A glutamate on a helix, with an arginine a turn away and a leucine beside it, marked this site on an HTH cro/C1-type domain-containing protein from an unclassified Nitrospirota bacterium. The binder was a nanobody, numbered here sequentially along its chain. The structures were models, so every effect on binding is a prediction rather than a measurement.

Target, possibly one domain of the protein: MRDIGRLLKEGRMALGLEIGDIAAKTRISPHYIRAMEDGKFQIIPKVFDKGYLKIYAKFLHIDIKPIMALYERQDQAAPKSA

Starting nanobody: EVQLVESGGGLVQAGDSLRLSCTASGRTLILYTVAWFRQAPGKEREFVSVINQAYGKTDYADSVRGRFSISADSAKNTVYLQMNSLKPEDTAVYYCAVGLPLTSVPYNLRELYLHWGQGTQVTVSS

Co-folded model of the target and the binder:
């Protein structure tokens, strides 16, 4: 989870954007954007988590496929493993 | 903090093979575009090969196509460059590089890579 968050943060920083800029464009709460970048996906309501990931990756021009593959594997296998 | 460590370089004869390894810490390579570049003395760093593990997609510079093969072992967080039929013109320092998995951008531009290894020397004598 933290590895996915690190990639998203790197993507945002490569574009020179603040979390607030992402929130304004994606209409995702800054709280949830920060949570994704910190790898704290448990904060995000489960019905929205994958959708927010897709929206954020698309905004960053980052390929969602490696992100989603790893997210689903980690989420199913060990949602609370350290 | 990301660290990329290349290994497997050395001095070989023309026609020989070598396998280079790039192992990462601090980043999960399957999430990134991973490439090999090389730099001969007095020349610019040039693209060699790239892998996108999620798609199983690879590409090569024309000068190495058919002789070099890039692969990955995600369990070891390692990317390999198998170099066959080596020629003296392959002599260079070989660098592993990691970039964002950006959609629809050239992968052969060194400016798009965020993190670089220290390099490993490959010397091919005739």
């Amino acid at each position: 989870m933290r590895d996915i968050g690190r990639l998203l943060k790197e993507g945002r920083m490569a574009l020179g954007l603040e979390i607030g800029d992402i929130a304004a464009k994606t209409r995702i709460s800054p709280h949830y954007i920060r949570a994704m970048e910190d790898g704290k996906f448990q904060i995000i309501p489960k019905v929205f988590d994958k959708g927010y990931l897709k929206i954020y990756a698309k905004f960053l021009h980052i390929d969602i496929k490696p992100i989603m593959a790893l997210y689903e594997r980690q989420d199913q296998a060990a949602p609370k493993s350290a | 903090e990301v660290q990329l460590v290349e290994s497997g370089g050395g001095l070989v004869q023309a026609g020989d093979s070598l396998r280079l390894s790039c192992t990462a810490s601090g980043r999960t390579l399957i999430l990134y575009t991973v490439a090999w570049f090389r730099q001969a003395p007095g020349k610019e760093r040039e693209f060699v090969s790239v892998i996108n593990q999620a798609y199983g997609k690879t590409d090569y510079a024309d000068s190495v196509r058919g002789r070099f093969s890039i692969s990955a072992d995600s369990a070891k967080n390692t990317v390999y460059l198998q170099m066959n039929s080596l020629k003296p013109e392959d002599t260079a320092v070989y660098y592993c590089a990691v970039g964002l998995p950006l959609t629809s951008v050239p992968y052969n531009l060194r400016e798009l890579y965020l993190h670089w290894g220290q390099g490993t020397q490959v010397t091919v004598s005739s």

In the starting model, the target's Glu10 was met by Arg27 and Tyr32 from the binder's CDR1 and by Leu100 and His115 from CDR3. The binder's Leu31 lay across a largely hydrophobic helical patch around the target's Leu7. CDR2 rested near the target's Pro66, while CDR3 made backbone hydrogen bonds with the target loop running from His61 to Asp63. Each mutant was built on the running best, initially this design, and all swaps were in the binder.

The first mutant combined Lys57 to Ser in CDR2 with Pro101 to Ile in CDR3, and predicted binding was weaker. Neither residue at 57 had steady target contact. Ile101 kept the backbone hydrogen bond to the target's Asp63 and packed against that residue, but gave up the proline's contacts with Leu7 and Ile62. The binder's Leu100 shifted from Glu10 and Gly11 to Ile62, and Leu31 left Asp3. This reshuffling may have cost more than it gained, and the starting design stayed.

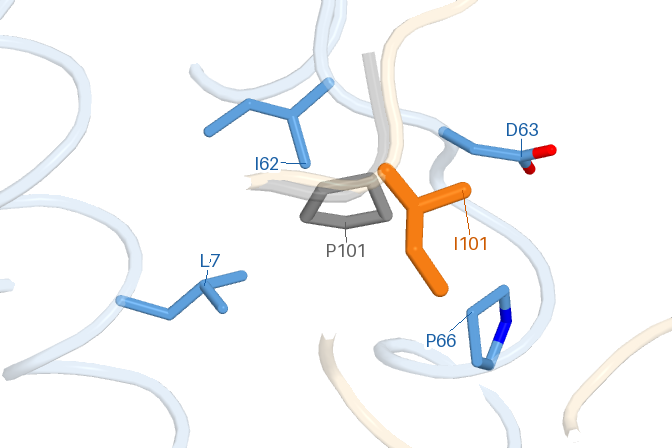
Pro101 to Ile near Leu7, Ile62, Asp63 and Pro66, with the old side chain gray, the new one orange and target residues blue. Throughout, dashed lines are the polar contacts of just the one model drawn; only those that persist from model to model count as bonds in the text.

Leu31 to Val in CDR1, together with Pro101 to Lys, came out far behind in the prediction. No reliable bound arrangement emerged. Leu31 had covered the target's Asp3, Ile4, Leu7, Pro66, Ile67 and Leu70. Valine might have been too short for that patch, and lysine brought a charge to a position facing Leu7 and Ile62, but their effects could not be separated.

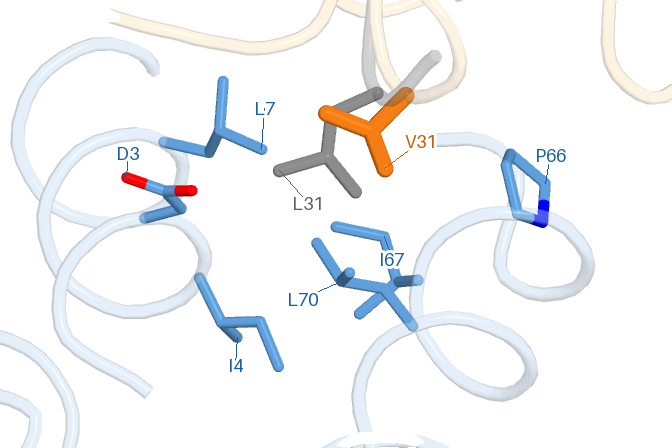
Leu31 to Val, with the target's Asp3, Ile4, Leu7, Pro66, Ile67 and Leu70.

Thr33 to Val in CDR1 and His115 to Tyr in CDR3 were together predicted to boost binding. Position 33 stayed clear of the target. Tyr115 kept the histidine's hydrogen bond to Glu10 and also packed against it, plausibly because the larger ring covered more of the side chain. Arg27 lost its packing on the target's Arg6, and Leu100 its contact with Gly11. Neither swap could be credited alone, and both entered the running best.

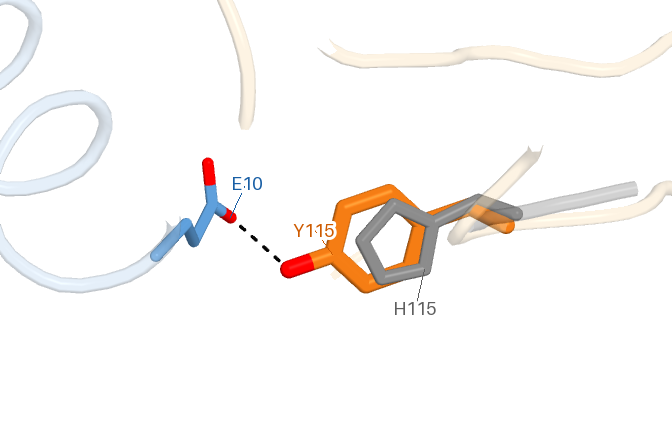
His115 to Tyr beside the target's Glu10.

With Leu31 to Val and Leu114 to Thr in CDR3, predicted binding was much weaker, and the model could not place the nanobody with confidence. Leu114 had by now been lying against the target's Glu10. Both swaps put a shorter, beta-branched residue in place of a packing leucine, so lost reach was a possible cause at either position.

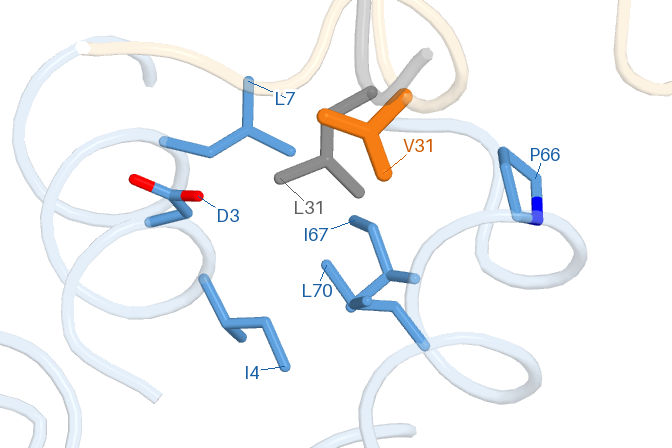
Leu31 to Val, shown with target residues including Ile4, Leu7, Ile67 and Leu70.

Lys57 to Ser and Pro101 to Ile, now made alongside Val33 and Tyr115, came out ahead in the prediction. Ser57 again made no steady contact, and Ile101 traded packing on the target's Ile62 for packing on Asp63, keeping the backbone bond. This time the binder's Leu31 and Leu100 both gained contact with Leu7 and Arg27 returned to Arg6, although Thr28 let go of Asp3 and Tyr55 of Lys65. Better coverage of Leu7 may explain why the same pair fared differently on this background. Both swaps were carried forward.

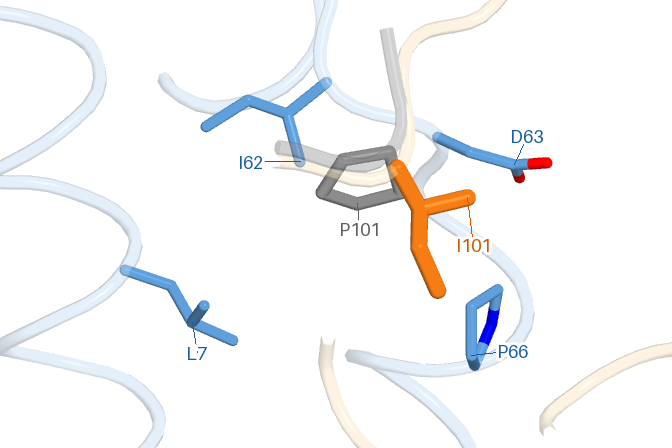
Pro101 to Ile among the target's Leu7, Ile62, Asp63 and Pro66.

Pairing Tyr32 to Leu with Leu114 to Tyr was predicted to diminish binding sharply. No dependable model of the complex resulted. Tyr32 had packed on the target's Leu7 and Glu10 and hydrogen-bonded to the glutamate, a bond that leucine's side chain cannot make. A tyrosine at 114 may also have crowded the space around Glu10.

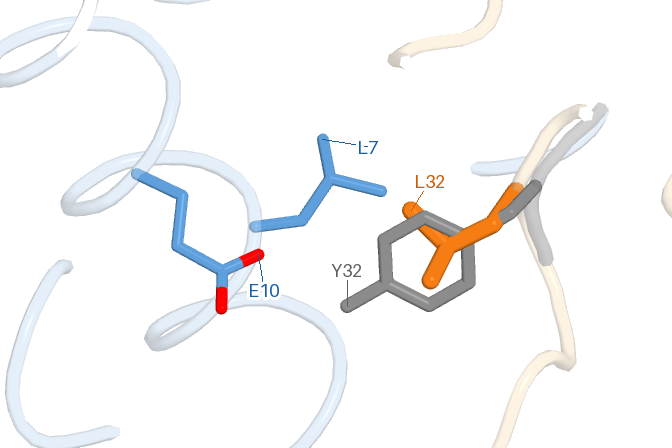
Tyr32 to Leu, with the target's Leu7 and Glu10.

Leu114 to Met, made alone, gave weaker predicted binding. Methionine still packed on the target's Glu10, so the contacts did not explain the drop. Leucine's branched, less flexible side chain may simply have fitted better.

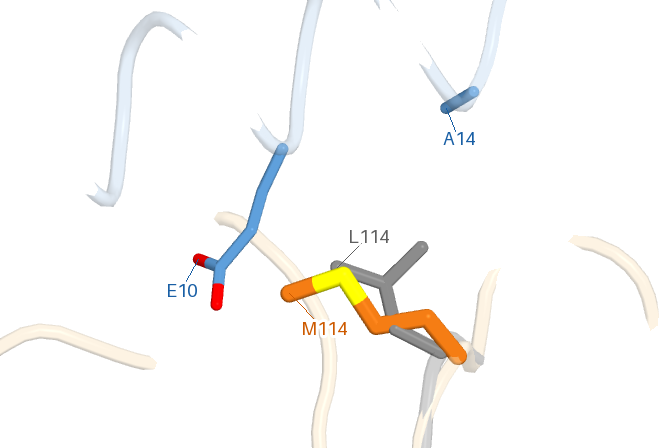
Leu114 to Met near the target's Glu10 and Ala14.

The mutant carrying Leu100 to His and Leu114 to Arg fell far behind in the prediction, and its position on the target was uncertain. Leu100 had spanned the target's Leu7, Glu10 and Ile62, a mostly nonpolar setting that probably suited histidine less well. Arginine could in principle pair with Glu10, but offering that charge at 114 did not rescue this combination.

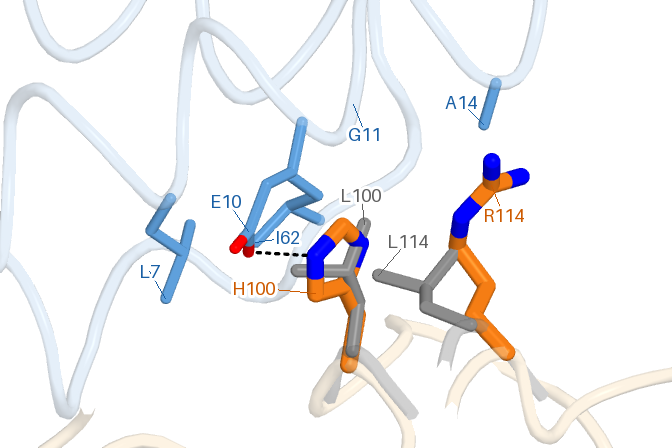
Leu100 to His and Leu114 to Arg, with the target's Leu7, Glu10, Gly11, Ala14 and Ile62.

Predicted binding was much weaker after Arg27 to Asn and Tyr115 to Lys. Arg27 had formed a salt bridge with the target's Glu10 while lying against Arg6, despite their like charges. Asn27 instead packed on Asp3 and hydrogen-bonded to its backbone, and the binder's Gly26 gained a backbone bond to Arg6. Lys115 found no lasting contact, and Leu100 and Leu114 both came off Glu10. The new bonds apparently could not repay stripping the glutamate of so many partners.

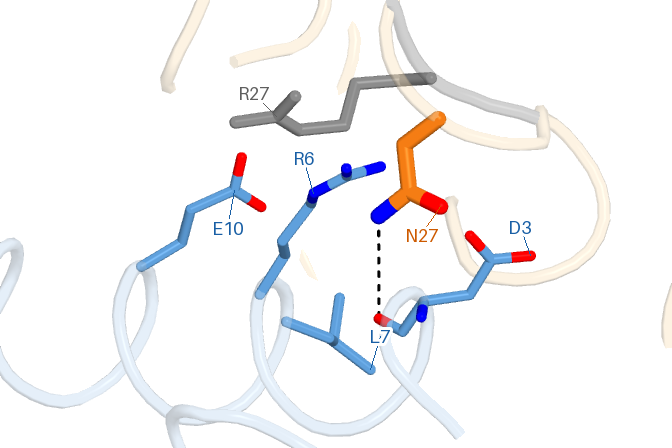
Arg27 to Asn, with the target's Asp3, Arg6, Leu7 and Glu10.

Arg27 to Glu with Tyr115 to Phe also came out far behind in the prediction, leaving no trustworthy bound model. A glutamate at 27 might have complemented the target's Arg6, but it would have faced Glu10 with a like charge where the salt bridge had been. Phenylalanine also lacked the hydroxyl with which Tyr115 had bonded to Glu10.

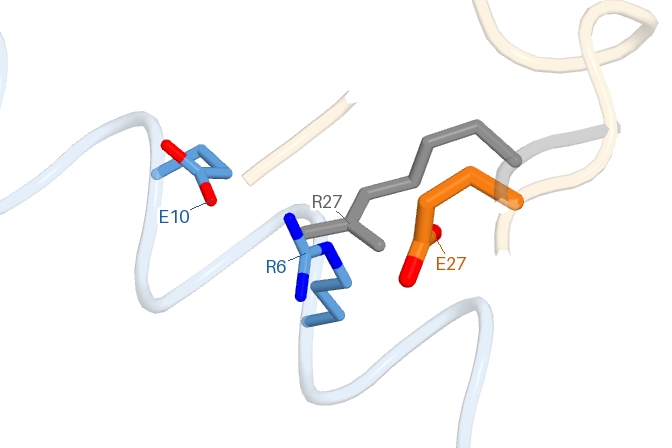
Arg27 to Glu near the target's Arg6 and Glu10.

Ile101 to Pro and Tyr115 to His, both returns to starting residues, were predicted to diminish binding greatly. Pro101 regained the target's Leu7 and Ile62, but Leu100 lost both and Leu31 lost Leu7. His115 bonded to Glu10 without packing on it. Renewed contacts from Thr28 to Asp3 and from Leu31 to Pro66 did not compensate. Since Val33 and Ser57 remained, those two seemed insufficient to explain the earlier gains without the CDR3 swaps.

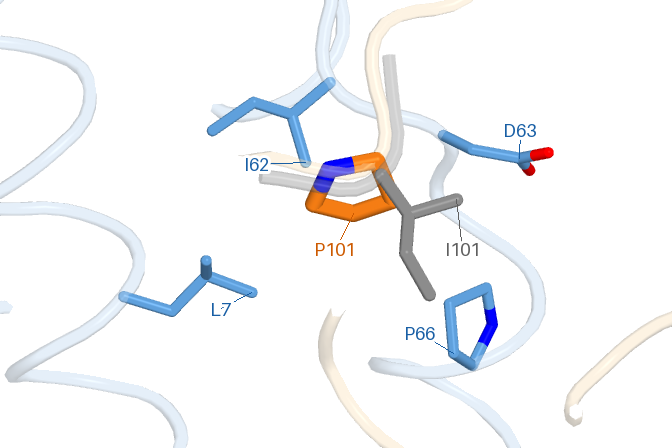
Ile101 to Pro, with the target's Leu7, Ile62, Asp63 and Pro66.

Thr28 to Ile in CDR1 plus Tyr115 to Phe left predicted binding about unchanged. Either residue at 28 only grazed the target's Asp3. Phe115 kept the packing on Glu10 without the hydrogen bond, while Leu31 slipped off Leu7 and Leu114 off Glu10. This suggested that the ring at 115 mattered more than its hydroxyl, and that Glu27 had been the likelier liability when paired with Phe115. The running best was unchanged.

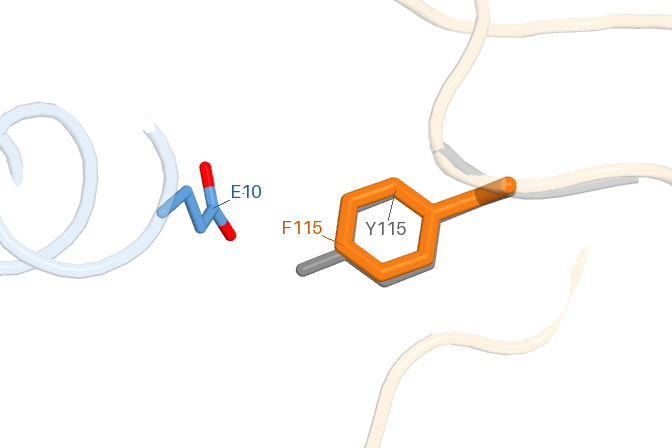
Tyr115 to Phe beside the target's Glu10.

For Arg27 to Ser with Ala54 to Ser in CDR2, predicted binding was far weaker. Ser54 packed on the target's Pro66 as alanine had. Ser27 merely brushed Asp3 and Arg6 and made no salt bridge to Glu10. Gly26 gained a backbone bond to Arg6, and Leu31 lost Leu7. The missing salt bridge was the most evident explanation, consistent with the other swaps at 27, though none was made alone.

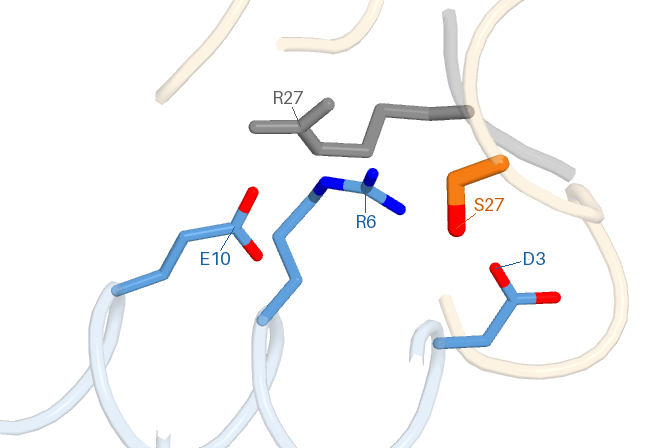
Arg27 to Ser, with the target's Asp3, Arg6 and Glu10.

Ile101 to Lys and Leu102 to Arg, neighbors in CDR3, put the mutant far behind in the prediction. Lys101 kept the backbone bond to the target's Asp63, but packed on Pro66 and formed no salt bridge with the aspartate. Arg102 gave up the leucine's packing on Ile62 and only skimmed Ala14, Leu15, Leu60 and His61. Thr28 regained its hydrogen bond to Asp3, but exchanging nonpolar packing for unpaired charges probably outweighed that.

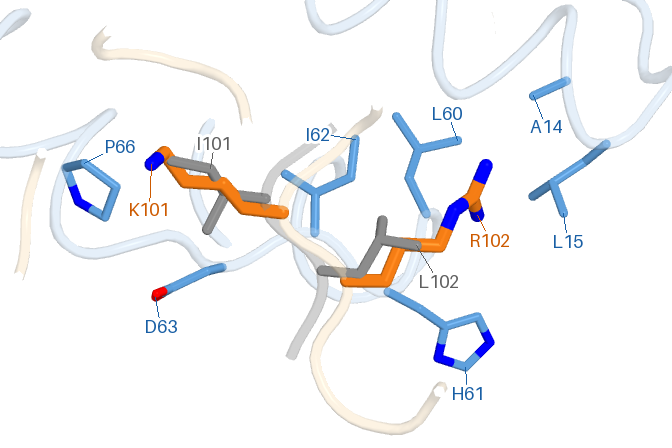
Ile101 to Lys and Leu102 to Arg, with target residues including Ala14, Leu15, Leu60, His61, Ile62, Asp63 and Pro66.

Tyr32 to Phe and Leu100 to Met were together predicted to diminish binding severely. Although both swaps were conservative, no convincing placement was found. Phenylalanine could not supply Tyr32's hydrogen bond to the target's Glu10, and methionine may have fitted less snugly between Leu7, Glu10 and Ile62. Either could have been responsible.

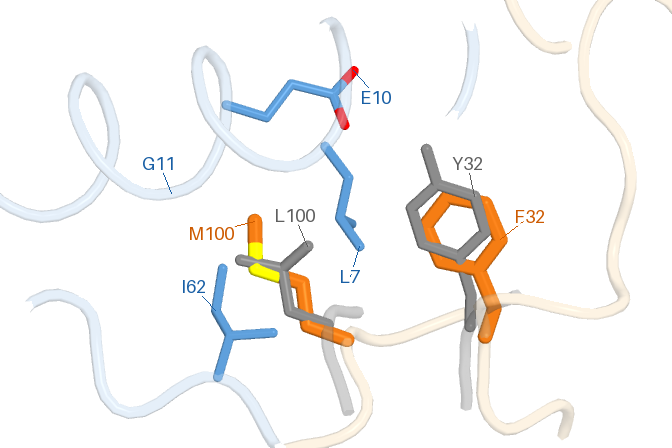
Leu100 to Met and Tyr32 to Phe, with the target's Leu7, Glu10, Gly11 and Ile62.

Leu102 to Phe combined with Leu114 to Gln gave much weaker predicted binding. Phe102 kept contact with the target's Ile62 and added His61, whereas Gln114 lost steady contact with Glu10. Elsewhere, the binder's Gly26 bonded to Arg6, Thr28 bonded to Asp3, and Tyr55 packed on Lys65. These additions did not offset the cost, which may have come from losing the leucine at 114 or from the bulk of the ring at 102.

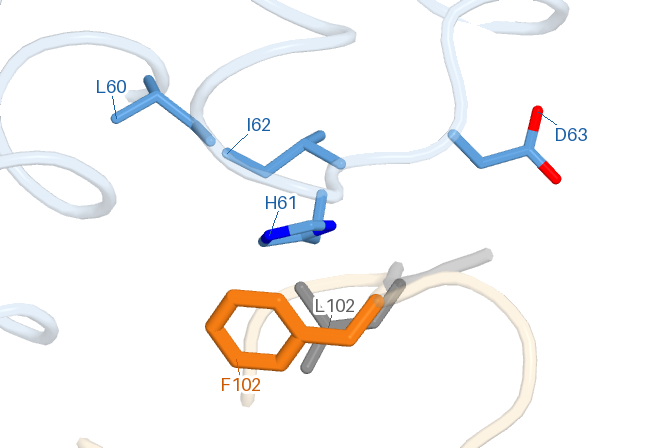
Leu102 to Phe along the target's Leu60, His61, Ile62 and Asp63.

With Ile30 to Gly alone in CDR1, predicted binding was stronger. Neither residue touched the target steadily, so contacts gave no explanation. Glycine's backbone freedom may have eased the loop carrying Arg27, Leu31 and Tyr32. The swap joined the running best.

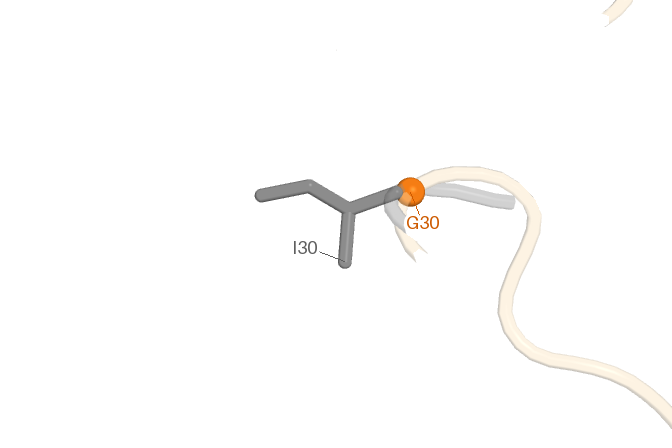
Ile30 to Gly, with no target residue close enough to be drawn.

That mutant was the best overall. It carried Ile30 to Gly, Thr33 to Val, Lys57 to Ser, Pro101 to Ile and His115 to Tyr, and came out far ahead of the start in the prediction, with a confidently modeled interface.

Final nanobody: EVQLVESGGGLVQAGDSLRLSCTASGRTLGLYVVAWFRQAPGKEREFVSVINQAYGSTDYADSVRGRFSISADSAKNTVYLQMNSLKPEDTAVYYCAVGLILTSVPYNLRELYLYWGQGTQVTVSS

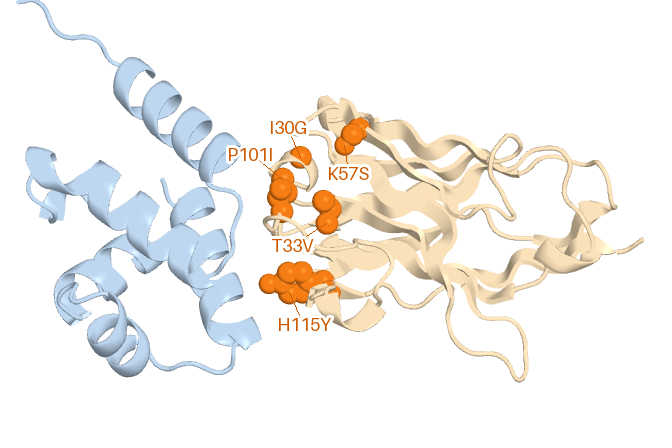
The whole final complex, with the target pale blue, the binder pale orange and the side chains that differ from the start as orange spheres.

The predictions favored a binder that surrounded the target's Glu10, with Arg27 for the salt bridge, Tyr32 for a hydrogen bond and packing, Leu114 alongside, and a tyrosine or perhaps phenylalanine ring at 115. They favored leucines at 31, 100 and 102 for the nonpolar surface formed by the target's Leu7, Ile62 and Leu70. Along the target's loop, the binder's Ile101 and Thr103 held backbone bonds to Asp63 and His61, while Tyr55 bonded to Asp63 and joined Ala54 against Pro66. Isoleucine at 101 was favored only with Val33 and Tyr115 present, and glycine was preferred at 30, away from the target.

The predictions disfavored mutants that removed Arg27 or the hydroxyl of Tyr32, shortened Leu31, replaced Leu114, or put polar or charged side chains at 100 to 102. Extra hydrogen bonds to the target's Asp3 or Arg6 did not make up for such losses. Most of these preferences rested on paired swaps, and only those for Leu114 over methionine and Gly30 over isoleucine were tested alone.